Antibody Fv designs against Eubacteriales uracil-DNA glycosylase

Target, uracil-DNA glycosylase: MTWLTARKGSTGMKKCAFCKHYFDPTFEVIAPKRGMKDVWEYERGVKKPCLLRNNREMQSQMTCPKFEVRI

Starting heavy (HC) and light (LC) chains, each numbered sequentially: VH: EVQLQQSGAELVKPGASVKLSCTASGFSSTGLPIHWVKQRPEQGLEWIGRINPYNGETKYDPKFQGKATITADTSSNAAYLQLSSLTSEDTAVYFCARYLRKGIYWGQGTLVTVSS VL: DIVLTQSPASLAVSLGQRATISCRASESVLSGSSSYLHWYQQKPGQPPKLLIYRVSNLQSGIPTRFSGSGSRTDFTLTINPVEADDVATYYCQQIGENHDAFGGGTKLEIK

Computed backbone of the complex, before any changes:
Amino acid sequence: MTWLTARKGSTGMKKCAFCKHYFDPTFEVIAPKRGMKDVWEYERGVKKPCLLRNNREMQSQMTCPKFEVRI
Amino acid sequence: EVQLQQSGAELVKPGASVKLSCTASGFSSTGLPIHWVKQRPEQGLEWIGRINPYNGETKYDPKFQGKATITADTSSNAAYLQLSSLTSEDTAVYFCARYLRKGIYWGQGTLVTVSS
Amino acid sequence: DIVLTQSPASLAVSLGQRATISCRASESVLSGSSSYLHWYQQKPGQPPKLLIYRVSNLQSGIPTRFSGSGSRTDFTLTINPVEADDVATYYCQQIGENHDAFGGGTKLEIK
Repeated sequence: MTWLTARKGSTGMKKCAFCKHYFDPTFEVIAPKRGMKDVWEYERGVKKPCLLRNNREMQSQMTCPKFEVRI
Repeated sequence: EVQLQQSGAELVKPGASVKLSCTASGFSSTGLPIHWVKQRPEQGLEWIGRINPYNGETKYDPKFQGKATITADTSSNAAYLQLSSLTSEDTAVYFCARYLRKGIYWGQGTLVTVSS
Repeated sequence: DIVLTQSPASLAVSLGQRATISCRASESVLSGSSSYLHWYQQKPGQPPKLLIYRVSNLQSGIPTRFSGSGSRTDFTLTINPVEADDVATYYCQQIGENHDAFGGGTKLEIK
């Protein structure tokens, strides 16, 4: 299990893990980084459905041109 | 260590409105959604809806369209549930809840009693 | 929107025996890691307590005598063996993109 960091508003956050179309409704794949206001963590390599791609599974670290942030 | 603190019990008359609050404490994120759940006395749980505080986006169960309005205030790390046109059917405990990782964190519940 | 139907509404089980609680969904729940069907225990005056997440995963701190199974439309919570502390109401929940649903609940008693 590998957790990476991304700063809110940066290009590093443009990952499926942070996309509103990535089906992770219980926030298992991303979390705020303890003690850091604008820094989030995400788990690399997790597959969840993309709701814009007929539930095709996407890895959390992949990128998408239709990205819309969910946090 | 994430804690949701809800506002106190309400005693209100039929036809009135009430606004309940849910404030997150501990380490905090304004991007995590808050859910609201209704439980009438000795009855089951009913999902009302949720709000994403980042963009204000809401989703509601159709049963609560027109009855419930969920809002958020990111500066105070709070979410609100407003209930309108109260009837005896609205007498219930109202919980807020938030998912984080593989857990769920519940508020303590707010009792609303609608009485003439 | 998915509707969840729990059965039975109430259940009386002797200490040390097995309790089985059913939850049926009005339409198929997604399979695998996206099967968001949860089980909760609730005692009077308390918020619900998560027992099982995503069908069969035991929440941290929950005894192994609780287990979950099922797929598509049919899901089961099993308590084996039943202990006195298990007197409570149990709920299933489905979590979707736009809507969450709860089952109607099952009240467990010791006979």

All structures and outcomes here were computed predictions, not laboratory measurements.

The first mutant had leucine in place of HC Gly31, which grazed target Phe27, and methionine in place of LC Glu97, which lay against target Phe23 and Leu51. As a result, predicted affinity was neither gained nor lost, and the starting design remained the parent. The leucine found no steady partner, while methionine kept both contacts, suggesting that they needed no charge.

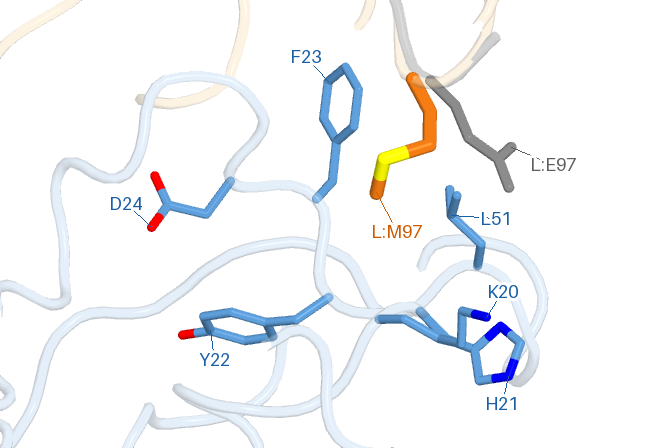
Methionine in place of LC Glu97 near target Phe23 and Leu51, with the old side chain gray, the new orange and target residues blue. Dashes in these pictures mark polar contacts in a single prediction; only those that persist from model to model count as bonds in the text.

The second mutant had tryptophan in place of HC Ser29, valine for HC Leu32, aspartate for LC Ser33 and leucine for LC Tyr36. HC Ser29 had touched target Pro32, and HC Leu32 target Phe27 and Trp40. Both LC residues had hydrogen-bonded to target Lys48, and the tyrosine also covered target Phe23, Pro25 and Thr26. The combination was likely a setback. The binder shifted, both bonds disappeared and the shorter valine barely reached the target, any of which could have mattered.

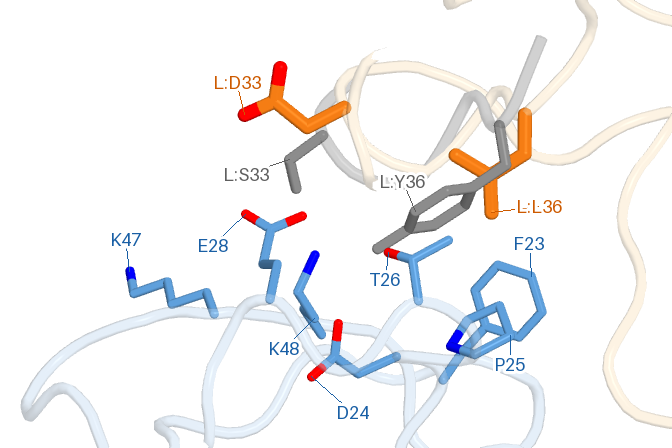
Leucine in place of LC Tyr36 and aspartate in place of LC Ser33, near target Phe23 and Lys48.

Next came serine in place of HC Phe27, phenylalanine for HC Tyr54, aspartate for LC Ser34 and tyrosine for LC Glu97. The old residues had, respectively, grazed target Pro32 and Arg34, touched Lys8 and Ile71, touched Phe23 and Pro49, and touched Phe23 and Leu51. Recognition was predicted to continue unaltered. In a shifted pose, the aspartate paired with target Lys48 and the tyrosine hydrogen-bonded to target Leu51 and Asn55. Lost contacts with target Trp3 and Thr26 may have offset these gains.

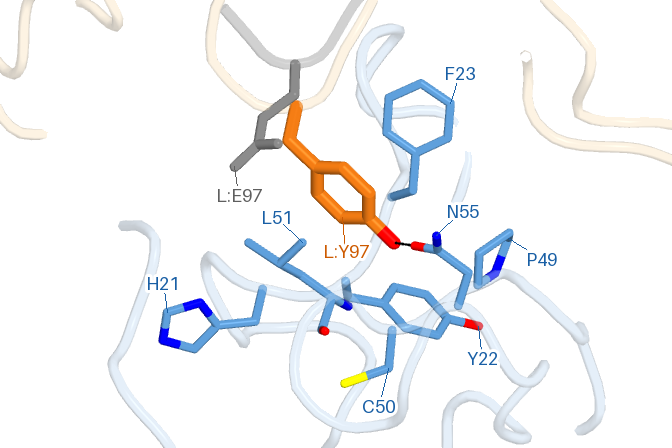
Tyrosine in place of LC Glu97, near target Phe23, Leu51 and Asn55.

An LC mutant had valine in place of both Leu30 and Tyr36, arginine for Ser34 and phenylalanine for Ile95. Together the old residues had covered target Phe23, Pro25, Thr26, Lys48 and Pro49. The expected effect on affinity was detrimental. Arginine formed salt bridges to target Glu28 and Glu43, but LC Val36 reached nothing and the phenylalanine kept only target Thr26. The added charge pairs apparently could not replace the lost packing.

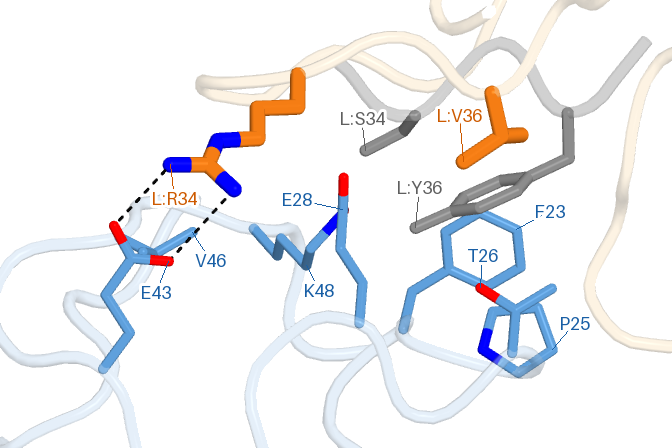
Valine in place of LC Tyr36 and arginine in place of LC Ser34, near target Phe23, Glu28 and Glu43.

Threonine in place of HC Ser29, which touched target Pro32, came with leucine in place of LC Tyr53, a framework residue grazing target Glu28. Predicted binding was on par with the parent. Both new residues only brushed the same partners, so these positions probably contributed little.

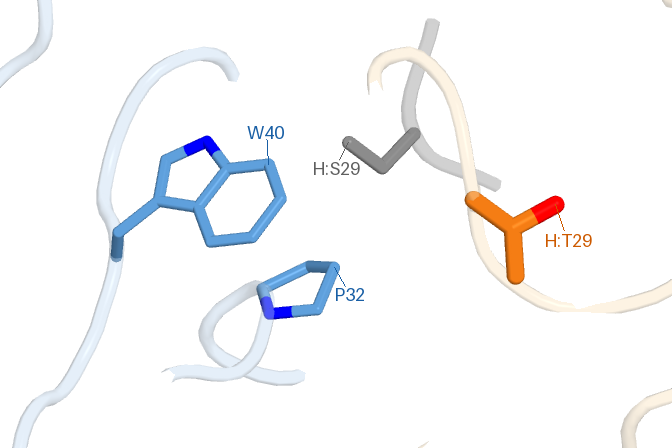
Threonine in place of HC Ser29, near target Pro32 and Trp40.

Another mutant had lysine in place of HC Ser29, glutamine for HC Leu32, glycine for HC Arg101 and tryptophan for LC Tyr36. The serine had touched target Pro32, the leucine Phe27 and Trp40, and the tyrosine Phe23, Pro25, Thr26 and Lys48. The arginine had met target Trp3, Ala31, Glu41 and the Phe27 backbone. The takeaway was that modelled binding deteriorated. The pose moved, glycine bonded only to target Thr26, and tryptophan kept the packing but not the bond to target Lys48. Losing arginine's long reach plausibly contributed.

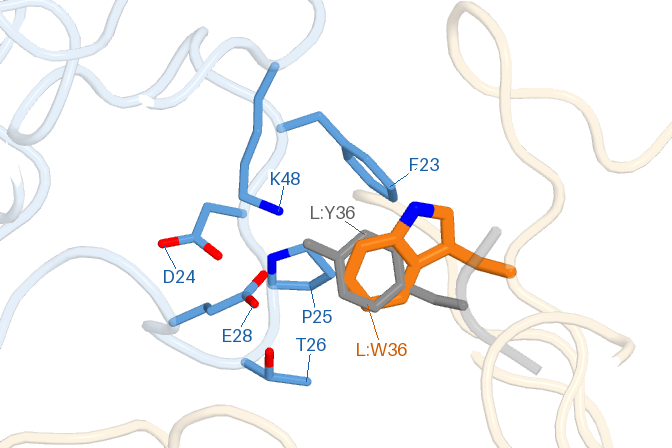
Tryptophan in place of LC Tyr36, near target Phe23, Pro25, Thr26 and Lys48.

Threonine in place of HC Ser28 and valine in place of LC Ser31 changed two residues with no steady target contact. Predicted affinity was gained, and this mutant became the parent. Threonine only brushed target Pro32, while valine settled against target Phe23 and Pro49, a nonpolar patch that likely suited its methyl groups. LC Leu30 left that phenylalanine, and LC Ser33 switched its backbone bond from target Lys48 to Glu57.

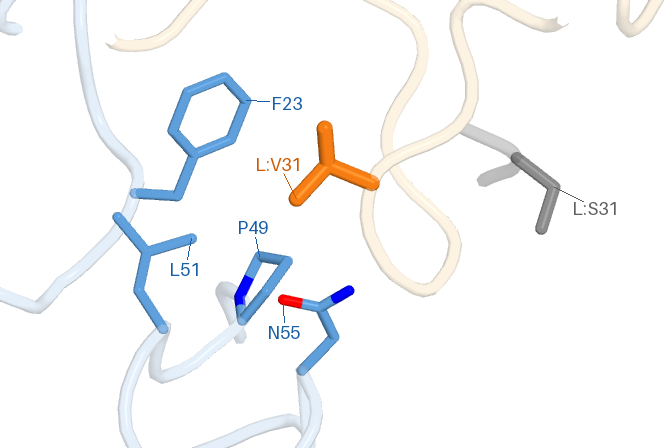
Valine in place of LC Ser31 near target Phe23 and Pro49, with the old binder laid onto the new pose.

The next mutant had leucine in place of HC Ser29, tyrosine for HC Pro33, serine for LC Gly32 and leucine for LC Ser33. The HC residues had touched target Pro32 and Phe27, respectively; the glycine had grazed target Pro49, Asn55 and Glu57, and LC Ser33 had hydrogen-bonded to that glutamate. This was likely a setback. Tyrosine added target Pro25, and LC Leu33 found target Phe23 but gave up the bonds. That loss, with others at target Arg34 and Val69, perhaps outweighed the new packing.

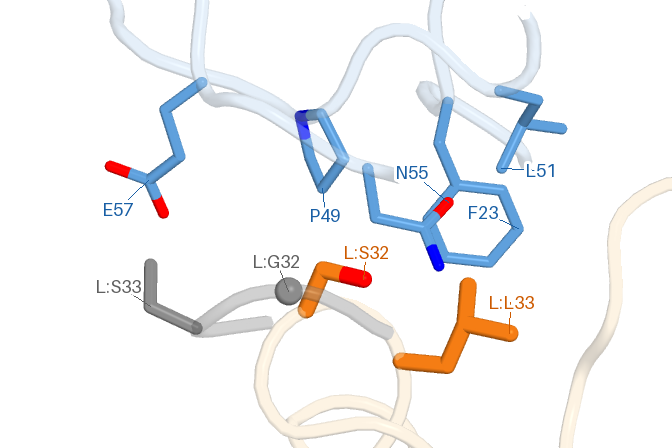
Serine in place of LC Gly32 and leucine in place of LC Ser33, near target Phe23, Pro49, Asn55 and Glu57.

Tyrosine in place of HC Phe27, which lay against target Arg34, was paired with asparagine in place of HC Ser29, which touched target Pro32. Recognition was predicted to improve, and both edits entered the parent. Tyrosine spanned target Pro32 and Arg34, while asparagine reached target Lys37. Polar tips may have suited this basic stretch, though neither edit was tested alone.

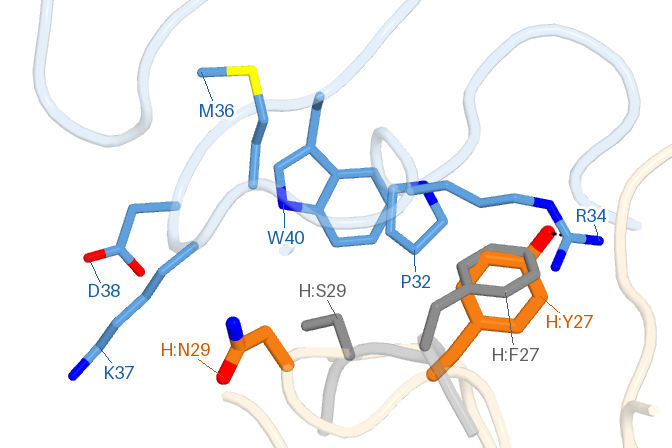
Tyrosine in place of HC Phe27 and asparagine in place of HC Ser29, near target Pro32, Arg34 and Lys37.

Then came tyrosine in place of LC Gly32, which grazed target Pro49, Asn55 and Glu57, and valine in place of LC Gly96, which grazed target Phe23 and Pro25. The computed effect on affinity was detrimental. Neither gained a firm contact, LC Ser33 lost its backbone bond to target Glu57, and HC Arg101 left target Trp3 and Phe27. The added bulk may have disturbed the loops.

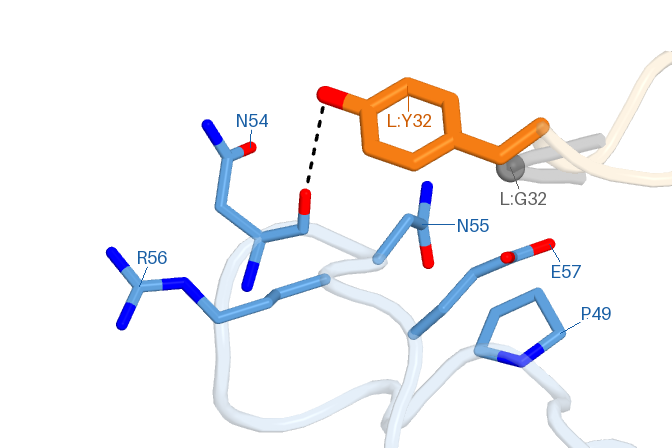
Tyrosine in place of LC Gly32, near target Pro49, Asn55 and Glu57.

Tyrosine in place of HC Leu32, which rested on target Phe27, Pro32 and Trp40, came with asparagine in place of LC Ser33, the partner of target Glu57. Predicted binding was weaker than the parent's. Both kept their neighbours, but asparagine retained only the backbone bond, and HC Arg101 lost target Ala31 and Glu41. The larger ring possibly displaced the arginine.

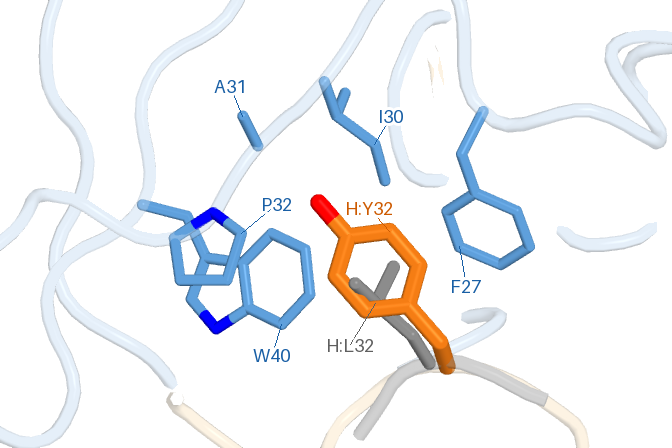
Tyrosine in place of HC Leu32, near target Phe27, Pro32 and Trp40.

A further mutant had arginine in place of HC Thr30, tyrosine for LC Arg54, and alanine for both LC Ser34 and LC Glu97. These had, respectively, touched target Pro32, formed a salt bridge to Glu28, touched Pro49, and touched Phe23 and Leu51. Modelled binding deteriorated sharply. The pose shifted, the salt bridge became a hydrogen bond, and of the other three new residues only LC Ala97 kept a contact, with target Phe23. The losses probably added up.

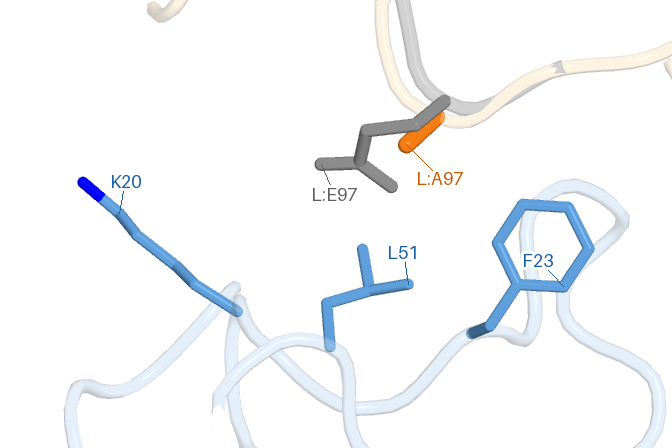
Alanine in place of LC Glu97, near target Lys20, Phe23 and Leu51.

Arginine in place of HC Tyr99, tyrosine for HC Leu100 and glutamine for HC Arg101 came with histidine for LC Ser33. The HC trio had touched target Trp3, Thr26, Phe27, Ala31 and Glu41, and the serine had bonded to target Glu57. Much predicted affinity was lost. The new arginine held target Thr26 and histidine kept the backbone bond, but the tyrosine touched nothing and glutamine only brushed target Glu28. Stripping so much from CDR-H3 was the likely cause.

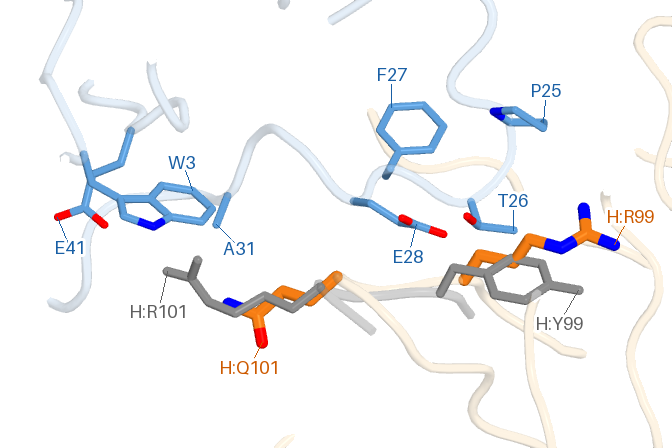
Glutamine in place of HC Arg101 and arginine in place of HC Tyr99, near target Trp3, Thr26, Glu28 and Glu41.

Next were glutamine in place of HC Tyr27, which spanned target Pro32 and Arg34, and asparagine in place of HC Arg101, which met target Trp3, Phe27, Ala31 and Glu41. The pair was likely a setback. Glutamine made no steady contact, and asparagine kept only the backbone bond to target Phe27, presumably being too short for the rest and lacking the charge.

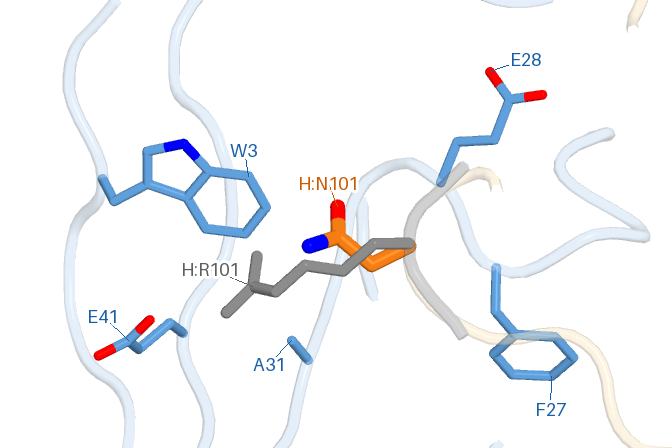
Asparagine in place of HC Arg101, near target Trp3, Phe27 and Glu41.

Isoleucine in place of HC Pro33, which touched target Phe27, accompanied arginine in place of LC Tyr53, which grazed target Glu28. Recognition was predicted to deteriorate. Isoleucine kept its contact and arginine gained a salt bridge to that glutamate, yet HC Arg101 lost its backbone bond and HC Tyr54 traded target Val69 for Trp40. Removing the rigid proline may have altered the neighbouring loops.

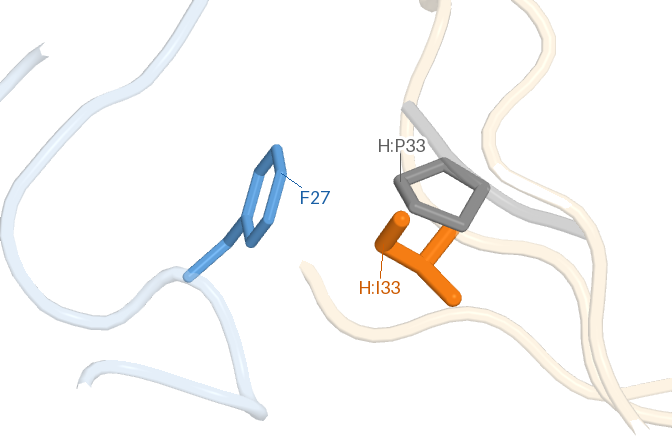
Isoleucine in place of HC Pro33, beside target Phe27.

Phenylalanine in place of HC Tyr27, which spanned target Pro32 and Arg34, was combined with tyrosine in place of HC Leu32, which rested on target Phe27, Pro32 and Trp40. The expected effect on affinity was strongly detrimental. Phenylalanine traded target Pro32 for Lys33, tyrosine lost target Trp40, and HC Arg101 was again rearranged. Both mutants with HC Tyr32 had thus fared worse, hinting that its ring fitted poorly.

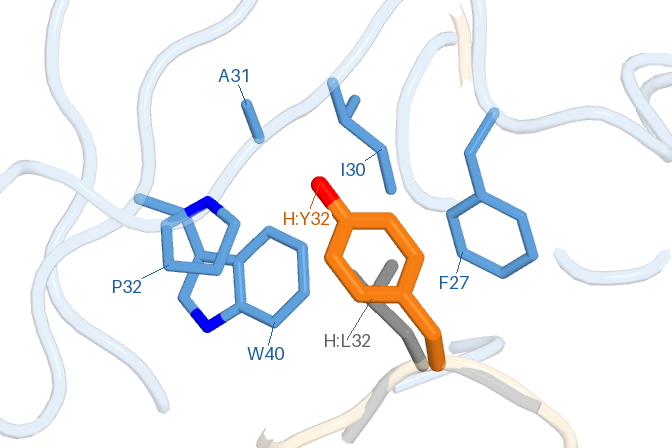
Tyrosine in place of HC Leu32, near target Phe27, Ala31, Pro32 and Trp40.

Another mutant had phenylalanine in place of HC Tyr99, which touched target Thr26, and arginine in place of LC Gly96, which grazed target Phe23 and Pro25. Predicted binding was on par with the parent. Phenylalanine kept the contact, so the hydroxyl seemed dispensable. Arginine only brushed target Phe23, but showed that this position did not strictly need glycine.

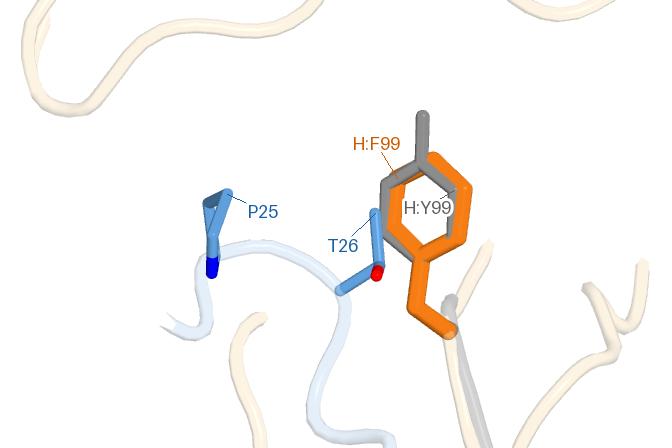
Phenylalanine in place of HC Tyr99, near target Pro25 and Thr26.

Serine in place of HC Gly31, threonine for HC Pro53 and proline for HC Lys102 came with methionine for LC Glu97. The glycine had grazed target Trp40 and Ile71, HC Pro53 had no steady contact, the lysine had touched target Glu28, and the glutamate target Phe23 and Leu51. Modelled binding improved, and all four edits were kept. Methionine added target Pro25, while the new HC residues made little or no contact. HC Leu100 gained target Pro32, and HC Arg101 exchanged its bonds to target Phe27 and Glu41 for packing and a backbone bond at target Glu28. Methionine had brought no gain in the first mutant, so loop reshaping may have contributed.

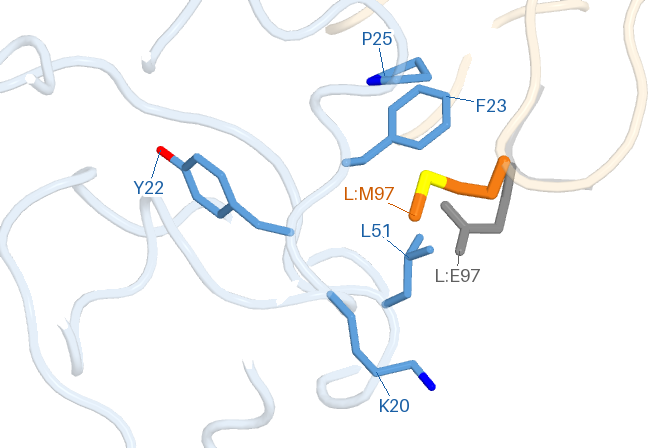
Methionine in place of LC Glu97, near target Phe23, Pro25 and Leu51.

This mutant was the best overall, with a confidently modelled interface and far stronger predicted binding than the start: VH: EVQLQQSGAELVKPGASVKLSCTASGYTNTSLPIHWVKQRPEQGLEWIGRINTYNGETKYDPKFQGKATITADTSSNAAYLQLSSLTSEDTAVYFCARYLRPGIYWGQGTLVTVSS VL: DIVLTQSPASLAVSLGQRATISCRASESVLVGSSSYLHWYQQKPGQPPKLLIYRVSNLQSGIPTRFSGSGSRTDFTLTINPVEADDVATYYCQQIGMNHDAFGGGTKLEIK

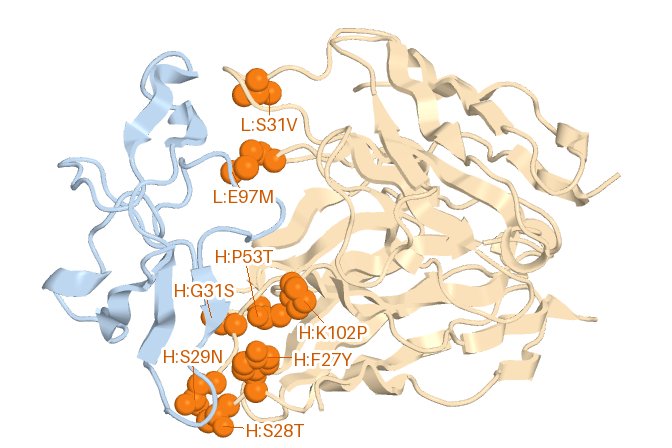
The final complex, with the target pale blue, the binder pale orange and side chains that differ from the start as orange spheres.

The predictions favored nonpolar cover for target Phe23, Pro25, Thr26, Pro49 and Leu51, supplied by LC Val31, Tyr36, Ile95 and Met97 and an aromatic ring at HC 99. They also favored HC Leu32 and Pro33 against target Phe27, HC Tyr27 across target Pro32 and Arg34, and an aromatic HC 54 by target Ile71. The preferred polar contacts were the LC Tyr36 hydroxyl to target Lys48, LC Ser33 to target Glu57, and the arginines at LC 54 and HC 101 to target Glu28, with the latter also reaching target Trp3.

Since edits always came in groups, the cautions were inferences. The predictions argued against replacing LC Tyr36, LC Ser33 or HC Arg101, putting tyrosine at HC 32 or a large side chain at HC 29, and trading established packing for extra salt bridges.